The target was a bacterial protein containing a pyridoxamine 5'-phosphate oxidase N-terminal domain. The site was a patch of helix, loop and strand, approached by a 71-residue minibinder mainly through its second and third helices.

Target sequence: MGEHSLTASLRALLQSRRTAALGSLDASGDVFVSMVPFAIDTEAHELILHVSALAAHTGNMQRTPRVSLLVCAPEVADEPVHALPRVTLDALARTAVPDTDEALEARRTYLQRFPEAEPMTALGDFRFVRLQLLGARQVAGFGAARSLPADEIRRALASTTP

Starting binder: GLSVDEVLEEVKKLISENIKNPKKRQIALDSLDKAYEYWEKKGYSDKAIKMYMRLLFLVLKSGGIDNSDDN

This is the structural model for those sequences.
Amino acid sequence: MGEHSLTASLRALLQSRRTAALGSLDASGDVFVSMVPFAIDTEAHELILHVSALAAHTGNMQRTPRVSLLVCAPEVADEPVHALPRVTLDALARTAVPDTDEALEARRTYLQRFPEAEPMTALGDFRFVRLQLLGARQVAGFGAARSLPADEIRRALASTTP
Amino acid sequence: GLSVDEVLEEVKKLISENIKNPKKRQIALDSLDKAYEYWEKKGYSDKAIKMYMRLLFLVLKSGGIDNSDDN
Repeated sequence: MGEHSLTASLRALLQSRRTAALGSLDASGDVFVSMVPFAIDTEAHELILHVSALAAHTGNMQRTPRVSLLVCAPEVADEPVHALPRVTLDALARTAVPDTDEALEARRTYLQRFPEAEPMTALGDFRFVRLQLLGARQVAGFGAARSLPADEIRRALASTTP
Repeated sequence: GLSVDEVLEEVKKLISENIKNPKKRQIALDSLDKAYEYWEKKGYSDKAIKMYMRLLFLVLKSGGIDNSDDN
């Protein structure tokens, strides 16, 4: 079965972009925005972050696991900014406990995308955080915008080869 | 350019100046020392080791330095 063109565009965006703007809530309930690199687990259909337990955004996600991420295509000069391909992802964060099978699997998946990040995995204060995707809002260009439930996002994260 | 030891002291100074919570500060310093031992054992070049030590602080700062005790 062929894939919907908007789903293919979403997959291409998520596979080509390696960073997201992460929105989290601090202890006072105020919005905090930070940049995070992310890997994609194509089997579990989740995103994987590698963040320090000492960083505010990590504590924010542990305290309030509902987060939002924005992934944008690069801006192009002389193109309308409102048509910039992008997706906002709604997610539930889950921190992997160090030295568990879950953490080892997250490490393997993360390093597939970021093999150059292996030295950072030696830092004892870092944790892998999995993001379960709950929904999304996609803009693929002019006239091509949609809201997606979790199962549509899961299809975009999965391999296209059956 | 700075030696690996000079960069290590530079990053330790940055950690100590920016992480005011003593327990979090010590965790960061211990994490850096253990990572440095790992990088040396793996045979990473001096250039790479210096880069990763500086990246540690940048990544921590990018995620926000949280000096609170409320975790």

The binder met two stretches of the target: Glu118 to Phe126, which mixes nonpolar and acidic side chains, and Leu54 to His57. All structures and outcomes here were computed rather than measured, and real binding may differ. Each round tested one binder mutation against the parent, meaning the best design up to that point.

## Round 1: Tyr38 to Ser

Tyr38, in helix 2, hydrogen bonded to target Glu118 and lay against both it and Ala122. The Ser variant was predicted to behave as a binder equivalent to the parent, which was kept. Ser only grazed Ala122, but binder Lys42 formed a salt bridge with Glu118, possibly making up for the loss.

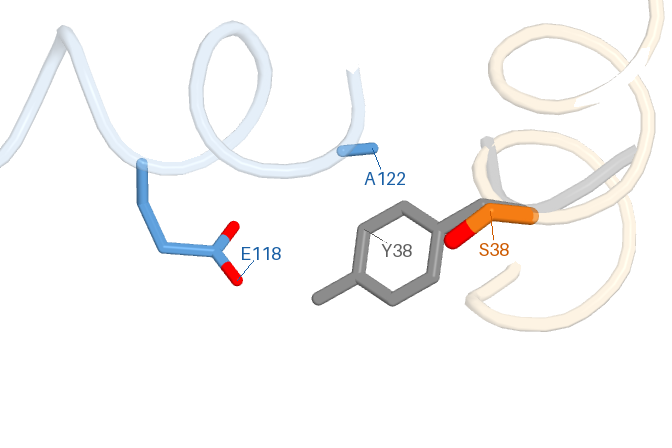
Tyr38 to Ser beside target Glu118 and Ala122, with the old side chain gray, the new one orange and target residues blue. Here and below, any dashes link polar atoms that lie close in one sampled model; some don't hold up in repeat predictions, and the text doesn't count them.

## Round 2: Gly64 to Val

Gly64, in the loop after helix 3, shared a backbone hydrogen bond with target Ala56. With Val, the modelled binder was looser than the parent. That bond survived and Val touched target Ala55, but binder Leu60 lost Ala55 and binder Gly63 lost its backbone bond to target His57. The branched side chain probably crowded this close approach.

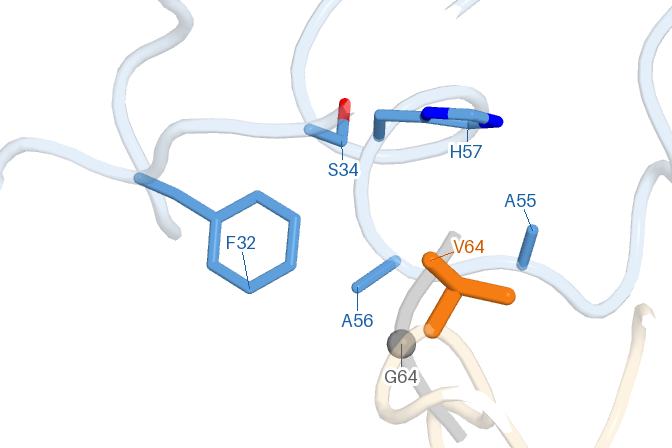
Gly64 to Val near target Phe32, Ala55, Ala56 and His57.

## Round 3: Tyr52 to Leu

Tyr52, in helix 3, rested on target Pro119. Leu was expected to make the binder neither tighter nor looser, and was not adopted. It still reached the proline, suggesting that this nonpolar contact did not require an aromatic ring.

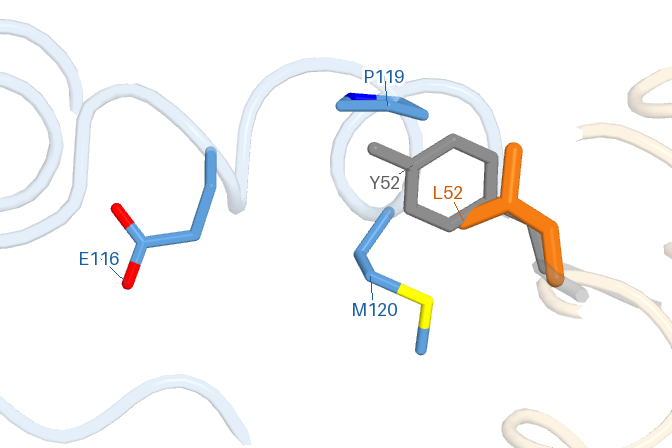
Tyr52 to Leu near target Glu116, Pro119 and Met120.

## Round 4: Ala35 to Glu

Ala35, in helix 2, nestled against target Ala122 and Leu123. The Glu variant behaved as a compromised binder in the prediction. Glu kept only Leu123, while binder Lys24 lost target Leu54 and binder Ser31 lost its bond to target Gly124. A long, charged side chain likely fitted poorly into this snug nonpolar spot.

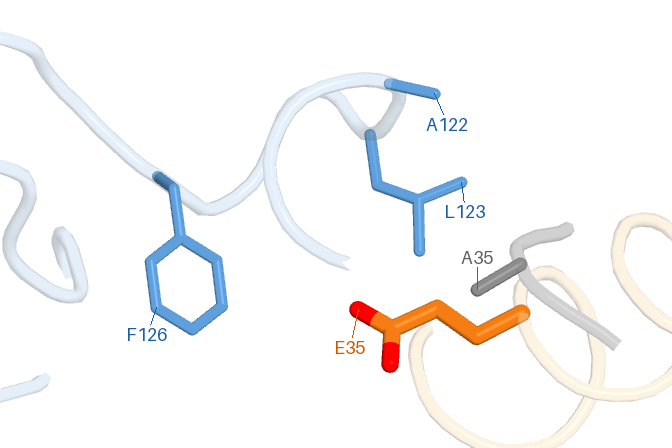
Ala35 to Glu beside target Ala122, Leu123 and Phe126.

## Round 5: Tyr38 to Glu

This mutation replaced the tyrosine on target Glu118 and Ala122 with an acid. The result was computed to bind about as tightly as the parent, which stayed. Glu38 touched only Ala122, so the hydrogen bond from this position to Glu118 appeared dispensable.

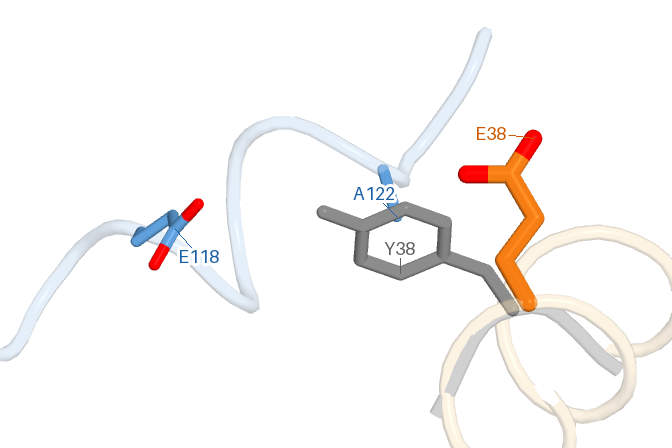
Tyr38 to Glu beside target Glu118 and Ala122.

## Round 6: Leu56 to Gln

Leu56, in helix 3, leaned on target Leu123. Gln was predicted to make the binder tighter, and this variant became the parent. Gln kept the Leu123 contact, and binder Tyr52 gained one with target Met120. A polar side chain may have suited the neighbourhood of target Asp125, though the contacts did not clearly explain the gain.

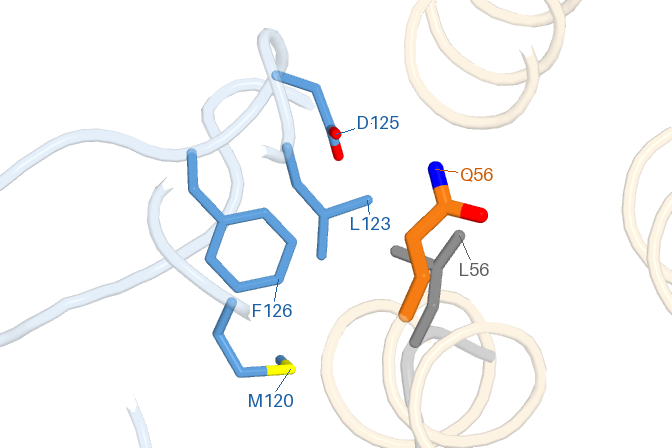
Leu56 to Gln among target Met120, Leu123, Asp125 and Phe126.

## Round 7: Gln56 to Tyr

The newly installed Gln56 touched only target Leu123. The Tyr variant was modelled as an improved binder and became the next parent. Its ring lay against target Leu123, Asp125 and Phe126, and it hydrogen bonded to Asp125. Pairing a broad nonpolar face with a hydrogen bond donor probably outweighed the packing lost elsewhere, by binder Ser31 on Asp125 and binder Trp39 on Leu123.

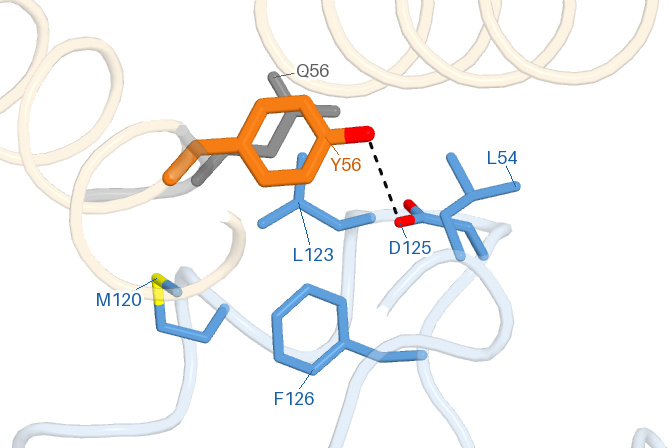
Gln56 to Tyr among target Leu123, Asp125 and Phe126.

## Round 8: Tyr56 to Trp

Tyr56 spanned target Leu123, Asp125 and Phe126, with a hydrogen bond to the aspartate. With Trp, predicted binding was far looser than the parent's. Yet Trp kept all those contacts and added target Met120, while binder Ser31 regained its packing against Asp125. The contacts did not explain the drop, although the larger ring may have strained the fit.

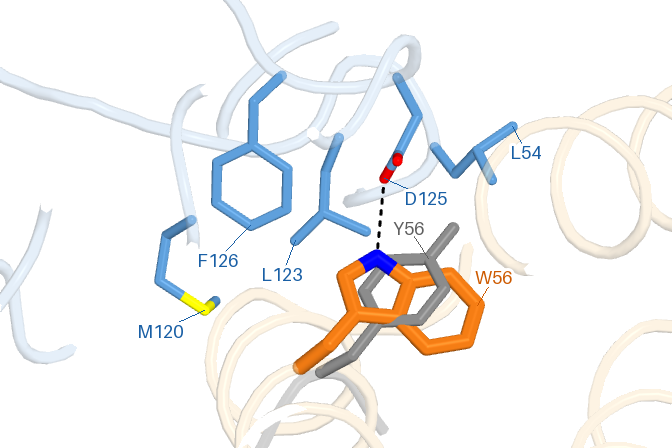
Tyr56 to Trp among target Met120, Leu123, Asp125 and Phe126.

## Round 9: Ser31 to Leu

Ser31, in helix 2, hydrogen bonded to target Asp125 and the backbone of Gly124. Leu was expected to make the binder much looser. It touched both residues but bonded to neither, and binder Ala35 lost target Ala122. A bulky hydrocarbon likely covered polar groups on this target loop without offering them a partner.

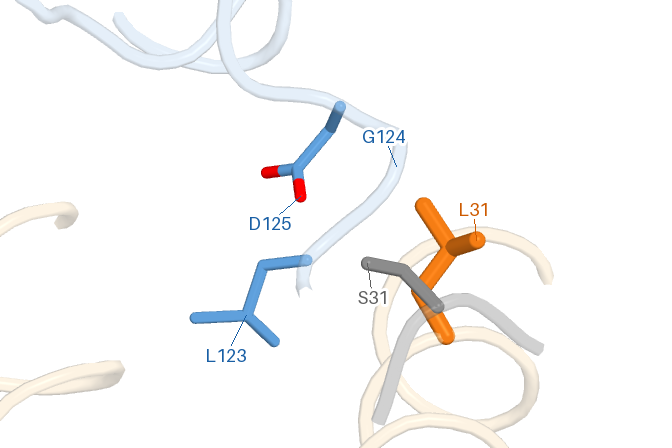
Ser31 to Leu beside target Leu123, Gly124 and Asp125.

## Round 10: Ser62 to Trp

Ser62, in helix 3, only brushed target Ser34 and Met35. The Trp variant came out as a weaker binder in the model. Trp engaged those residues no more firmly, though binder Leu55 picked up target Met120. The extra bulk found no steady partner, but the cause of the decline was unclear.

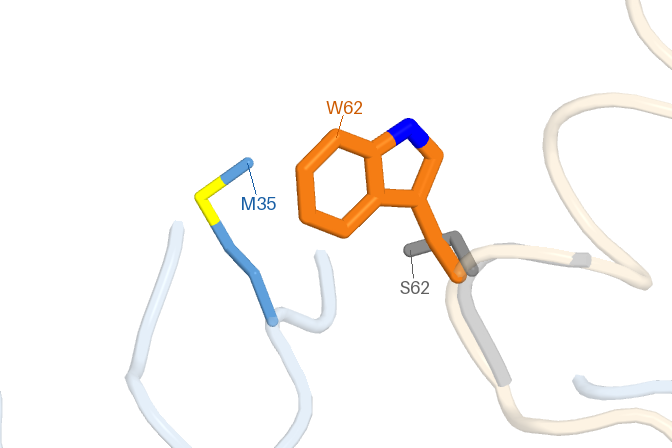
Ser62 to Trp near target Met35.

## Round 11: Ser3 to Thr

Ser3, in the binder's N-terminal loop, had no lasting contact with the target. The Thr version was predicted to bind as tightly as the parent and was not carried forward. Thr also stayed clear of the target, consistent with a conservative change away from the interface.

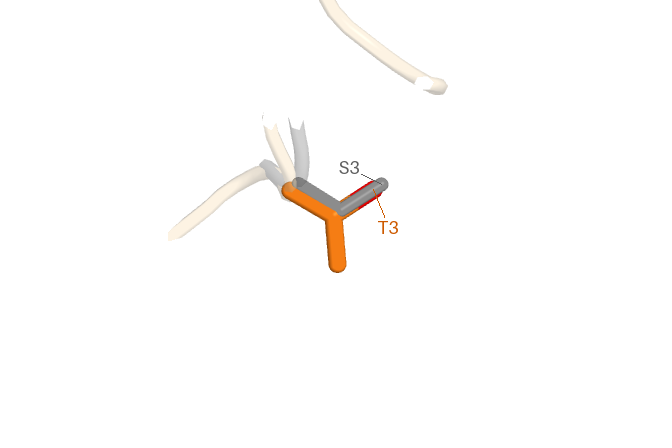
Ser3 to Thr, with no target residue near enough to show.

## Round 12: Tyr56 to Val

This mutation removed the ring that contacted target Leu123, Asp125 and Phe126. Val was computed to make the binder looser than the parent. Only the Leu123 contact remained, presumably because Val was too short to reach the others and had no hydroxyl to offer Asp125.

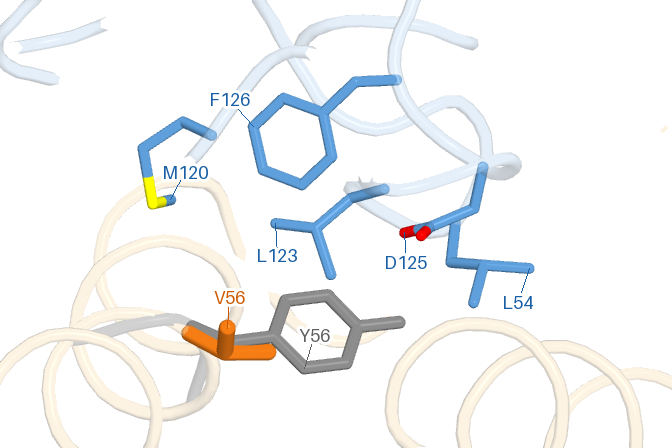
Tyr56 to Val among target Leu123, Asp125 and Phe126.

## Round 13: Trp39 to His

Trp39, in helix 2, lay on target Pro119 and hydrogen bonded to its backbone. The His variant was predicted to be a compromised binder. His retained both interactions, so the contacts alone gave no explanation. Its smaller, more polar ring may have covered the proline less effectively.

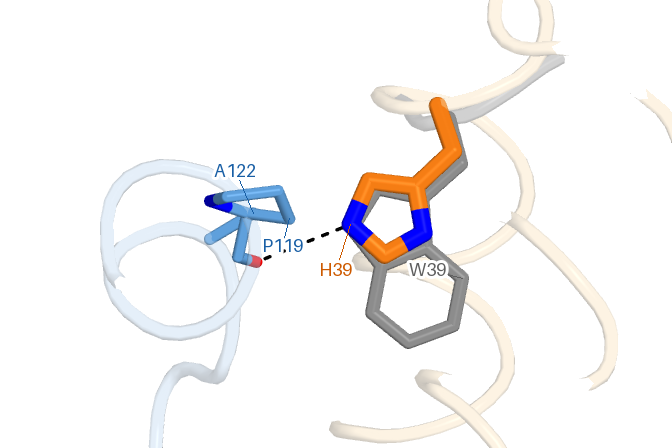
Trp39 to His beside target Pro119 and Ala122.

## Round 14: Tyr44 to Thr

Tyr44, in the loop between helices 2 and 3, hydrogen bonded to target Glu118 and touched Pro119. With Thr, modelled binding was about as tight as before, and the parent stayed. Thr made no stable target contact, suggesting that the tyrosine's interactions had contributed little.

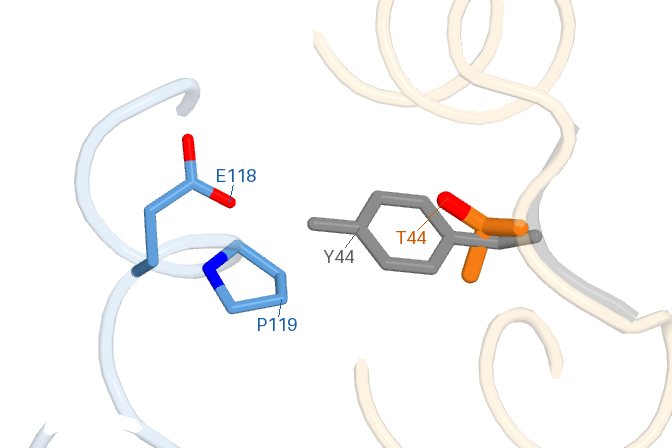
Tyr44 to Thr near target Glu118 and Pro119.

## Round 15: Gly64 to Ala

This mutation added just a methyl group where the binder's backbone bonded to target Ala56. Ala was expected to loosen binding. It kept that bond and touched target Phe32, and binder Asp66 gained a backbone bond to target Leu54. As with Val, however, binder Gly63 lost its bond to target His57, hinting that this backbone arrangement depended on glycine.

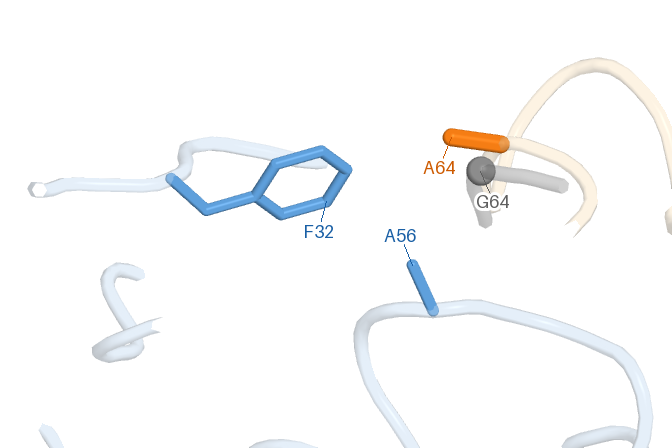
Gly64 to Ala beside target Phe32 and Ala56.

## Round 16: Tyr52 to Leu

Tyr52 still rested on target Pro119 when this mutation came up again, now in the parent carrying Tyr56. The variant was predicted to match that parent, which was retained. Leu again held the proline contact, so either nonpolar side chain seemed adequate.

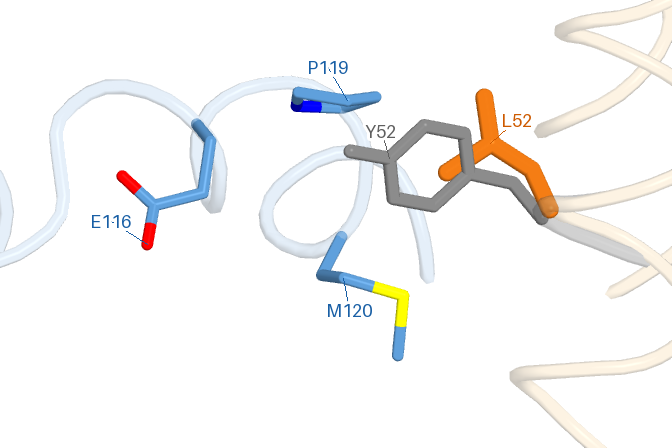
Tyr52 to Leu alongside target Glu116, Pro119 and Met120.

## Round 17: Tyr38 to Trp

Here a larger ring replaced the tyrosine against target Glu118 and Ala122. The computed binder was about as tight as the parent and did not replace it. Trp touched both residues without the hydrogen bond. With Ser and Glu tolerated earlier, this position appeared to care little about size or charge.

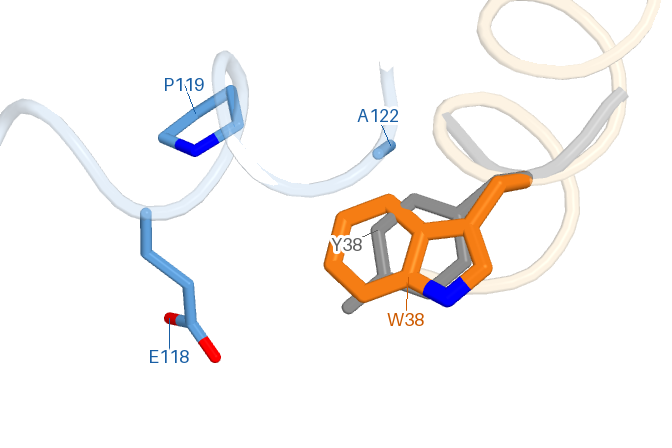
Tyr38 to Trp beside target Glu118, Pro119 and Ala122.

## Round 18: Lys24 to Arg

Lys24, in helix 2, lay along target Leu54. Arg left predicted binding neither tighter nor looser, so the parent stood. It kept that contact and added hydrogen bonds to the backbone of target Ala53 and Leu54. Such bonds may gain little when they merely replace bonds to water.

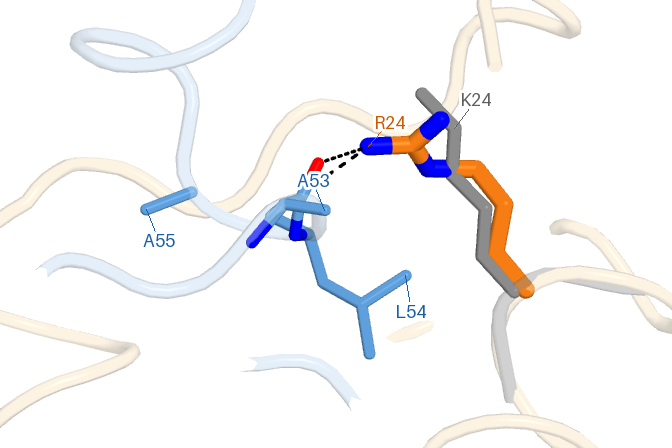
Lys24 to Arg near target Ala53, Leu54 and Ala55.

## Round 19: Ile27 to Val

Ile27, in helix 2, also touched target Leu54. The Val variant was modelled as equivalent to the parent and was not kept. Val still reached Leu54, so isoleucine's extra carbon probably added little.

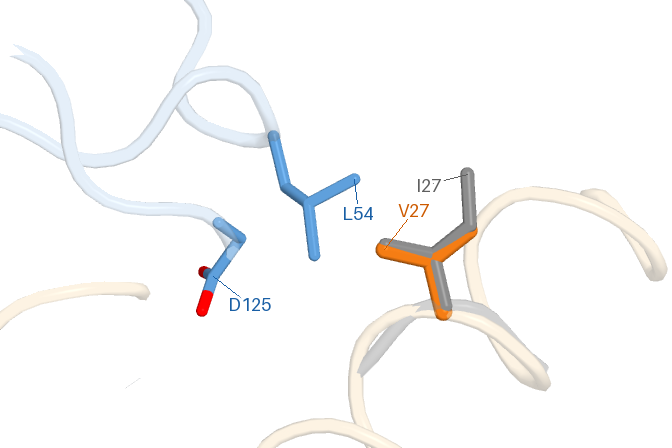
Ile27 to Val near target Leu54 and Asp125.

## What the predictions favored

The best design was the round 7 variant, with predicted binding far better than the start's. Its only net mutation was Leu56 to Tyr, reached by way of Gln.

Final binder: GLSVDEVLEEVKKLISENIKNPKKRQIALDSLDKAYEYWEKKGYSDKAIKMYMRLYFLVLKSGGIDNSDDN

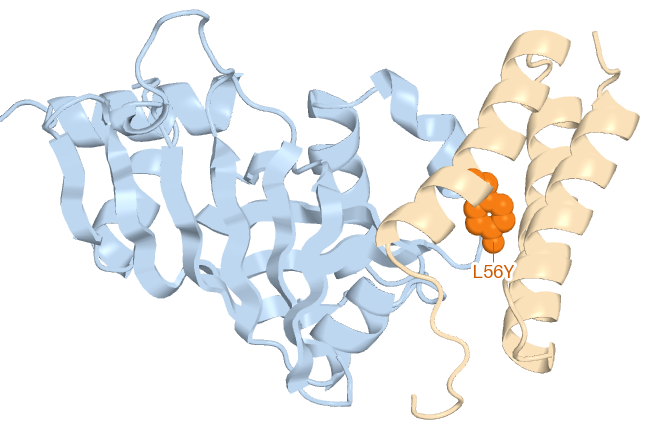
The final complex, with the target pale blue, the binder pale orange and the Leu56 to Tyr mutation as orange spheres.

The predictions favored a binder closely fitted to the target's Pro119 to Phe126 stretch. At binder position 56, Tyr did best, covering target Leu123 and Phe126 while bonding to Asp125. On helix 2, they preferred small, polar Ser31 against target Gly124 and Asp125, compact Ala35 against Ala122 and Leu123, and broad, aromatic Trp39 on Pro119, though each faced only one alternative. Binder Gly64 was favored where the backbone met target Ala56 and His57.

Binder positions 3, 24, 27, 38, 44 and 52 tolerated the substitutions tried, without predicted gain. The changes to avoid, by these predictions, were a bulky hydrophobe at 31, a long acid at 35, His at 39, Trp at 62, even a small side chain at 64, and trading Tyr56 for the shorter Val or, especially, the larger Trp.